# A helical minibinder against Q56419

An arginine stands out on a loop of the target, the protein with UniProt accession Q56419. The starting binder, a three-helix design of 85 residues, meets it with both backbone hydrogen bonds and side-chain packing.

Target sequence: MEGRTLEEVQEEVFKRHGVLVPKKELEDLAKALEEAGLLLTEKVEARLKEEEEKLKRERPMRLAGLSYPEGEREARAFLEAFRASYPGEGEEARVLLMPHLEPSRVPEVYGAALAALEKTPPPERIYLVGVAHRPLKEKAAALPVPFQTPFGPALPDLPALQALDALLPFELFNTPLAFREEHSLELPLFFLKGRFPEARVLPLLVARRSPELGEALKVVLRDFPGLLVLAVDLSHVGPRFGDTPLTRTLAEEARRRDLGFLERLAEGEPEAALAFLGANPTRIDGVEVVASLLPLLRERKGKVLAHRLDLEAPTLSAVGAGTLVL

Starting binder: SPEALEFLKLFIEYLKFEIAEVKKALKEGDPEKLEEKLKELERLVEGLMKEVLLAKGDPIALKKLADEIEKLKEEIEKLKKELEK

The two are predicted to dock like this:
């Protein structure tokens, strides 16, 4: 990567797009890219400010009518159908790991989460920790506003959020726009709000491993008890994720990897779970969340309730999803 | 759009090139000029971040861009610390 020349960039463009760009045009492109960076900063400031002002008041639904019903009555029927797709019993959760994959693709995995919530006393608040799919200014972020759902607004727990912010070496409320379309919060929140309509929420995103977040949350949870939810997906395999086409062998390996990871978490051994993933932990979508929250996962034993490796035949790819109670 | 995402990918490759040039010049280059260049690269990375925050598209593709931005930020921070020595 280091030491690339404009000639090497030109060659890469040719390999990727089949177009040979003369050196002078590449130099003009490099200058234009540099100028576009300046214009992006200056031109987008007003748009960013306008969008951020909207997000200072609330976070609207983005996936109603797409991933779940918009109307409350239909939304309750949707929850019941998902619960019915999992025939088993749940377990009480103090920590719940659940997916953020499209619900219709893994209905029994979400059903298992609902079964766990049935066994869980209604919490005063839910610490909902998702995976940032857009960049954050810091390693983690929160958005202290109501999140709209078909069941009404999920209200922020402002005192707990402020306590968390005070314990971190960075401003927690740092990237409102990253929440605008973040499905890793919206999809799990639909299920959580439907089951616990009175619970307040701490909506959190992790972009990169933040040990300071886990330490701060351990302190905040003592003063502000609640349900901790890790809204994470598991293995990502195949060409959609930059890998070779999925084979039966690779699918079996992904299932074993997901289950081995979840089982080690269920034994209260989160460091061992991360070590089990080996040299390429980024194949699992939730690694940065688990790695950030180690103090909250250690010595907490539980049970894996469900797992599915969801196959995408058109892309020869797959995504794992699971439900774990601790 | 597909064209916008491809442009952002190309912009990331350009920024990687510029960071590599600063890394090569660390020991023998003018520290003041290198510091100015690093500040320019930080500003460009921030602009790139803002565009990805506003972009619409496949969450998987956007996540890849977000990860690349995090790597650029890390490299720039490393170089700033090396230059202060």
């Amino acid at each position: 990567m280091e030491g690339r020349t404009l000639e090497e960039v030109q060659e890469e463009v040719f390999k990727r797009h089949g177009v040979l760009v003369p050196k002078k045009e590449l130099e003009d492109l490099a200058k234009a890219l540099e100028e576009a960076g300046l214009l992006l900063t200056e031109k987008v400031e007003a748009r960013l400010k306008e969008e951020e002002e909207k997000l200072k008041r609330e976070r609207p639904m983005r996936l109603a009518g797409l991933s779940y019903p918009e109307g409350e009555r239909e939304a309750r029927a949707f929850l019941e159908a998902f619960r019915a797709s999992y025939p088993g019993e749940g377990e009480e959760a103090r920590v719940l790991l659940m997916p953020h994959l499209e619900p219709s693709r893994v209905p029994e995995v979400y059903g298992a989460a609902l079964a766990a919530l049935e066994k869980t006393p209604p919490p005063e608040r839910i610490y909902l920790v998702g995976v940032a799919h857009r960049p954050l200014k810091e390693k983690a972020a929160a958005l202290p506003v109501p999140f709209q759902t078909p069941f009404g607004p999920a209200l922020p727990d402002l005192p707990a959020l402020q306590a968390l912010d005070a314990l971190l070496p960075f401003e927690l409320f740092n990237t409102p726009l990253a929440f605008r379309e973040e499905h890793s919060l919206e999809l799990p929140l639909f299920f959580l709000k439907g089951r616990f309509p009175e619970a307040r929420v701490l909506p959190l995103l992790v972009a990169r491993r933040s040990p300071e977040l886990g330490e701060a949350l351990k302190v905040v949870l003592r003063d502000f008890p609640g349900l901790l939810v890790l809204a994470v997906d598991l293995s990502h395999v195949g060409p959609r994720f930059g890998d070779t086409p999925l084979t039966r062998t690779l699918a079996e390996e992904a299932r074993r990897r997901d289950l081995g990871f979840l089982e080690r978490l269920a034994e209260g051994e989160p460091e061992a779970a991360l070590a089990f993933l080996g040299a390429n932990p980024t194949r699992i979508d939730g690694v940065e969340v688990v790695a950030s929250l180690l103090p909250l996962l250690r010595e907490r034993k539980g049970k894996v309730l469900a797992h599915r490796l969801d196959l995408e035949a058109p892309t020869l790819s797959a995504v794992g999803a699971g439900t774990l109670v601790l | 759009s597909p064209e916008a995402l491809e442009f952002l990918k190309l912009f990331i490759e350009y920024l990687k090139f510029e960071i590599a040039e600063v890394k090569k010049a660390l020991k023998e280059g003018d520290p003041e000029k290198l510091e100015e260049k690093l500040k320019e690269l930080e500003r460009l990375v921030e602009g790139l971040m803002k565009e990805v925050l506003l972009a619409k598209g496949d969450p998987i593709a956007l996540k890849k861009l977000a990860d690349e931005i995090e790597k650029l930020k890390e490299e720039i921070e490393k170089l700033k610390k090396e230059l202060e020595k």

None of these binders has been made or assayed; all structures and outcomes are computed. Each round alters the working design, the best so far, and is judged against it.

## The binder's loop and third helix

Round 1 swaps binder Lys56 to Asp. This loop lysine only grazes target Arg134 and Glu181. Of the two, the working design and the Asp56 variant, the better predicted binder is the working design. The aspartate forms a salt bridge with target Arg180 but lies near Glu181, where repulsion may outweigh that gain.

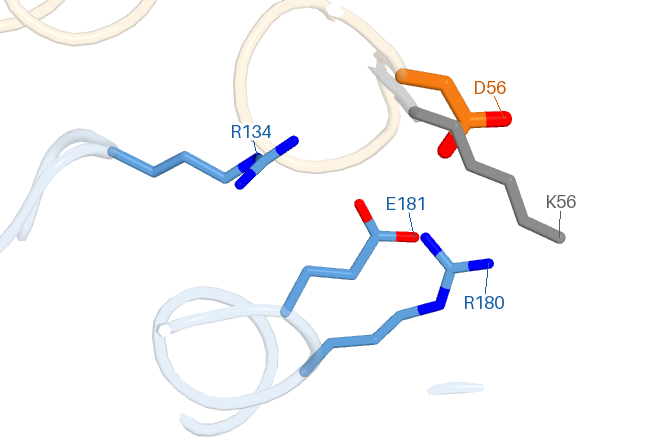
Binder Lys56 (gray) to Asp (orange), with target Arg134, Arg180 and Glu181 in blue. Only one of the repeated predictions is pictured each time, with dashes for its possible hydrogen bonds; only those that persist from model to model count as bonds in the text.

Round 2 swaps binder Asp67 to His in helix 3, where the aspartate has no lasting contact with the target. The short version for His67: likely much worse binding. The variant cannot be placed reliably on the target, so no contacts explain the loss.

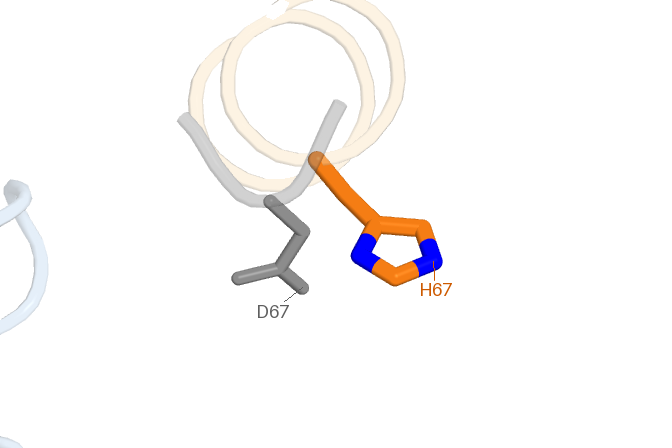
Binder Asp67 to His, with no target residue near enough to draw.

Round 3 swaps the same unengaged residue, binder Asp67, to Arg. The binder with Arg67 should bind the target more avidly than the working design, and the swap is kept. The arginine lies against target Ala207 and hydrogen-bonds to its backbone, probably because it spans a gap that aspartate and histidine cannot.

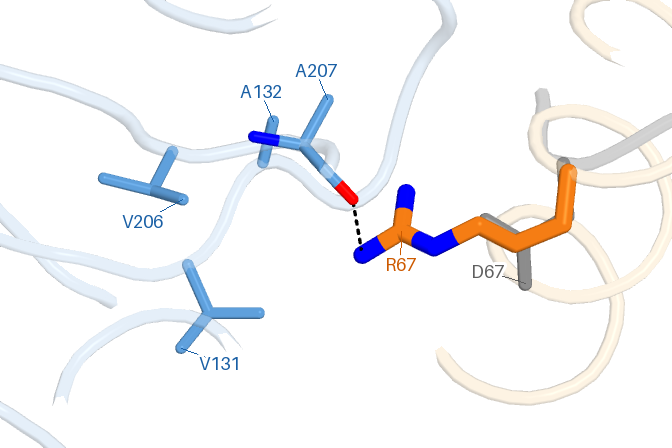
Binder Asp67 to Arg, with target Val131, Ala132, Val206 and Ala207.

Round 4 pairs two binder swaps, Phe17 to Arg and Ile60 to Glu. Phe17, in helix 1, has no steady partner in the working design; Ile60, in helix 3, rests on target Phe241. The double substitution is predicted to enhance affinity, and both swaps carry forward.

The binder shifts, and its Arg17 forms a salt bridge with target Glu12, though near the like-charged Arg4. Binder Glu60 still touches target Phe241 and hydrogen-bonds to His133 and His236, despite the nearby acidic Asp285. These polar pairings plausibly help, but neither swap can be credited alone.

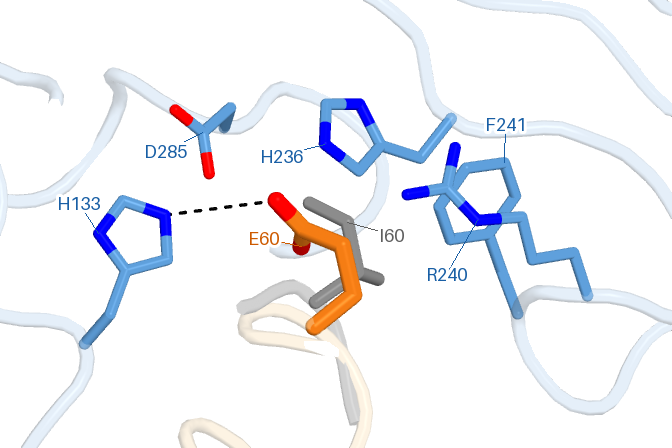
Binder Ile60 to Glu, with target His133, His236, Arg240, Phe241 and Asp285.

## The flanks of the interface

Round 5 swaps binder Phe7 to Gln. This helix 1 ring sits against target Leu29 and Leu33. Between the working design and the Gln7 variant, the better predicted binder is the working design, by a wide margin. No dependable binding arrangement emerges. A polar amide is presumably a poor substitute for a ring that covers leucines.

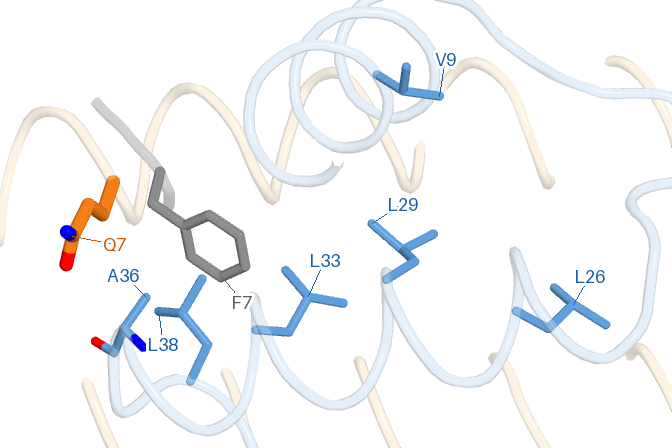
Binder Phe7 to Gln, with target residues including Leu26, Leu29, Leu33 and Leu38.

Round 6 swaps binder Glu18 to Ser, also in helix 1. The glutamate just brushes target Arg4. In short, for Ser18: likely worse binding. The serine finds no steady partner, the binder moves, and its Phe7 leaves target Leu29. A weak attraction to Arg4 may have helped position the helix, though the contacts do not settle this.

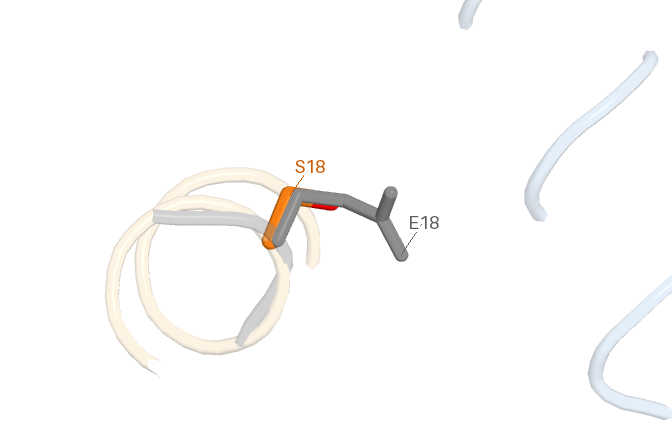
Binder Glu18 to Ser, with the old binder overlaid on the new pose and no target residue in drawing range.

Round 7 swaps binder Glu70 to Arg in helix 3. The glutamate forms a salt bridge with target Arg208 and a hydrogen bond to the backbone of target Leu136. The Arg70 variant should bind far less avidly than the working design. Its placement is uncertain, but the reversal probably turns attraction to Arg208 into repulsion while removing a hydrogen-bond acceptor.

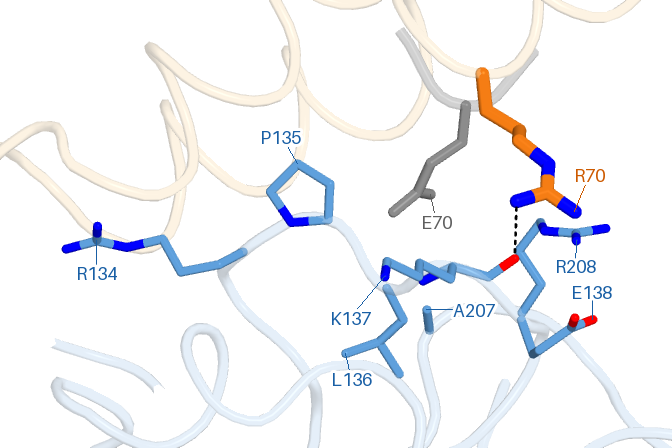
Binder Glu70 to Arg, with target Arg134 through Glu138, Ala207 and Arg208.

## The second helix and the turn into the third

Round 8 swaps binder Glu51 to Ala in helix 2. The glutamate makes no consistent target contact. The substitution enhances computed affinity and joins the working design. In a shifted pose, Ala51 nestles against target Leu38. A methyl group likely suits this nonpolar neighbor better than a carboxylate, which is costly to strip of water.

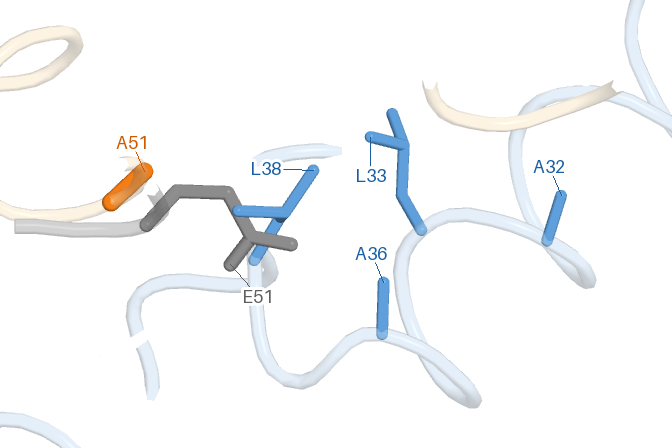
Binder Glu51 to Ala, with target Ala32, Leu33, Ala36 and Leu38.

Round 9 swaps binder Met49 to Lys. This helix 2 methionine lies across target Pro135 and Lys137. Of the working design and the Lys49 variant, the better predicted binder is by far the working design. The lysine retains only Pro135, and its positive charge is probably unwelcome beside target Lys137.

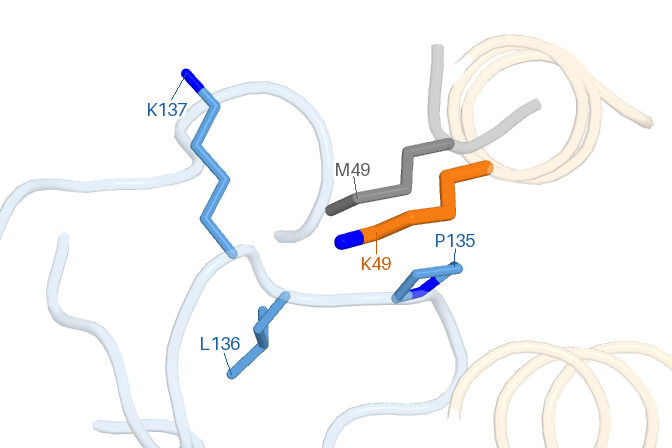
Binder Met49 to Lys, with target Pro135, Leu136 and Lys137.

Round 10 swaps binder Pro59 to Lys. The proline begins helix 3 and touches target His133 and His183. The short version for Lys59: likely worse binding. The lysine hydrogen-bonds to His183 but loses His133, and the binder shifts. A compact, rigid ring may seat the start of this helix better than a flexible chain.

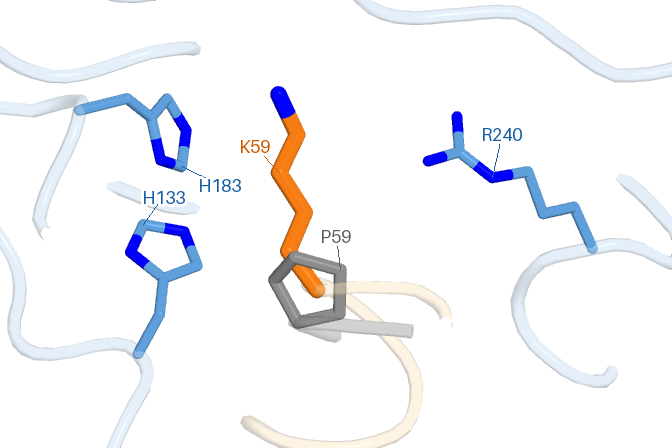
Binder Pro59 to Lys, with target His133, His183 and Arg240.

Round 11 swaps binder Met49 to Leu, again replacing the side chain on target Pro135 and Lys137. The binder with Leu49 should hold the target less avidly than the working design. Leucine keeps Pro135 but misses Lys137. Being nonpolar is apparently not enough, as this shorter, branched chain covers less of the target loop.

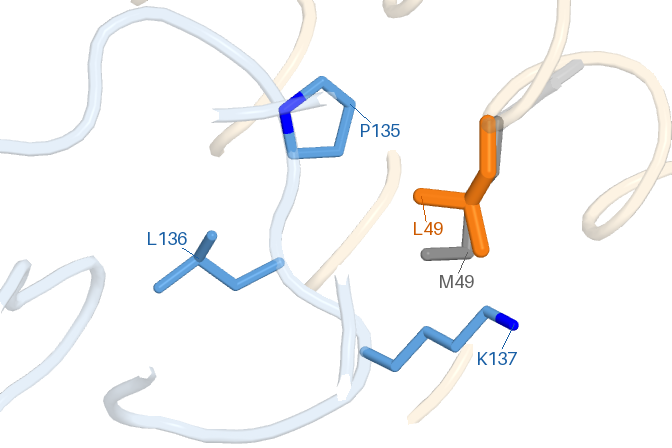
Binder Met49 to Leu, with target Pro135, Leu136 and Lys137.

Round 12 swaps binder Met49 to Phe, facing the same target pair, Pro135 and Lys137. The substitution is expected to enhance affinity and is kept. The ring preserves both contacts and adds target Leu136 and Thr175. Broad, uncharged coverage would explain the whole order here: phenylalanine, then methionine, leucine and lysine.

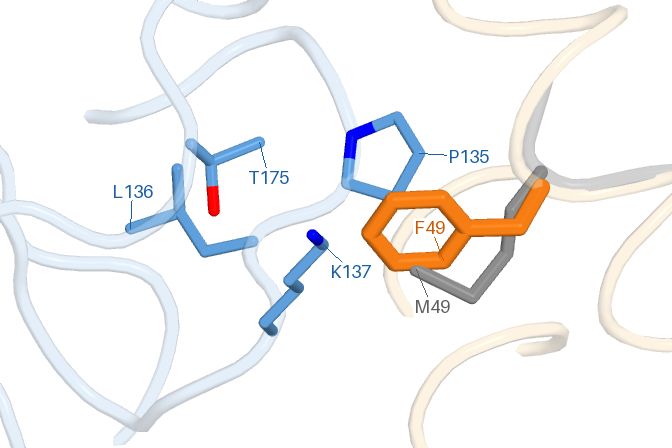
Binder Met49 to Phe, with target Pro135, Leu136, Lys137 and Thr175.

Round 13 swaps binder Lys56 to Ile. In the current pose, the lysine merely skims target Ala36. Of the two designs, the working design is predicted to be the much better binder. The variant has no reliable placement, and so faint a lost contact cannot explain that. With aspartate also disfavored, this loop may prefer a flexible, positively charged residue.

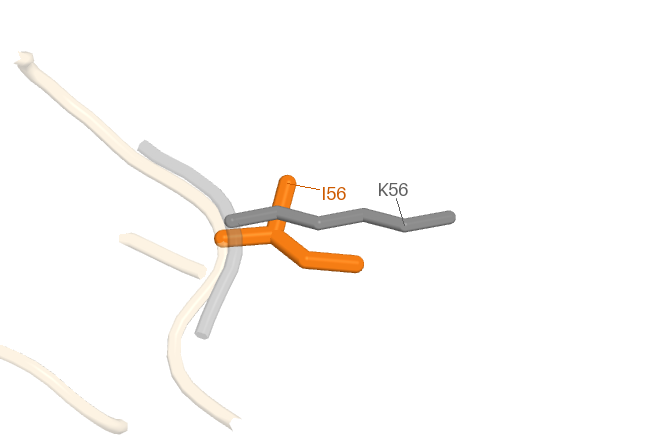
Binder Lys56 to Ile, with the old binder overlaid on the new pose and no target residue close enough to show.

Round 14 combines binder Lys56 to Ile with Glu60 to Lys. While Lys56 hardly meets the target, Glu60 hydrogen-bonds to target His133 and His236 and leans on Phe241. In brief, for this pair: likely far worse binding. No trustworthy pose results. Losing the histidine bonds could hurt, but Ile56 alone already causes a large drop, so the effect of Lys60 is unresolved.

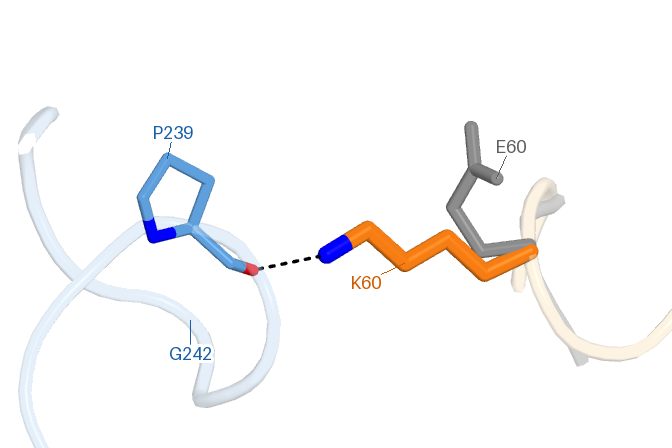
Binder Glu60 to Lys, with the old binder overlaid on the new pose beside target Pro239 and Gly242.

## Along the target's N-terminal helix

Round 15 swaps binder Tyr14 to Ser. This helix 1 tyrosine lies against target Glu12 and Arg16. The Ser14 variant should bind about as avidly as the working design, so tyrosine stays. The serine hydrogen-bonds to target Arg16 and touches His17, which may make up for the missing ring.

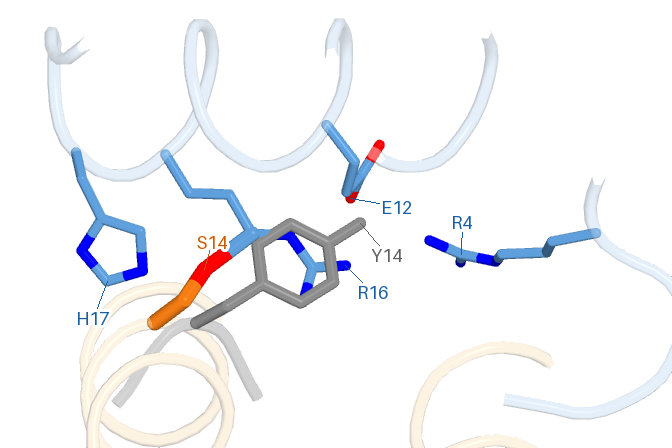
Binder Tyr14 to Ser, with target Arg4, Glu12, Arg16 and His17.

## The whole interface

The best design is the variant from round 12. It carries Phe17 to Arg, Met49 to Phe, Glu51 to Ala, Ile60 to Glu and Asp67 to Arg. It is predicted to bind far better than the start, with a confidently modelled interface.

Its sequence: SPEALEFLKLFIEYLKREIAEVKKALKEGDPEKLEEKLKELERLVEGLFKAVLLAKGDPEALKKLAREIEKLKEEIEKLKKELEK

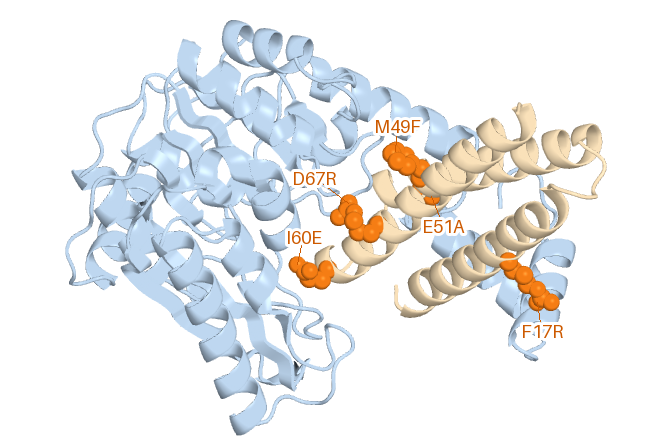
The final complex, with the target pale blue, the binder pale orange and side chains that differ from the start as orange spheres.

The predictions favor a binder built around the target loop from Ala132 to Lys137. Binder Val52, Leu53 and Ala55 make backbone hydrogen bonds with target Arg134, and binder Lys63 bonds backbone to backbone with target His133, though none of these was varied. Among the side chains tried, the preferred ones are a broad aromatic at binder position 49, proline at 59, a long hydrogen-bond donor at 67, and an acid at 70 facing target Arg208.

Toward the target's leucines, the predictions favor a hydrophobic ring at binder position 7 and a small nonpolar residue at 51. Binder Arg17 and Glu60 are supported only as a pair, although only Glu60 keeps its contacts in the final model. Position 14 accepts tyrosine or serine.

The binder changes to avoid, on these predictions, are a positive charge at 49 or 70, leucine at 49, glutamine at 7, lysine at 59 and histidine at 67. Binder Lys56 and Glu18 are also best retained: they scarcely touch the target, yet every replacement tried lowers predicted binding.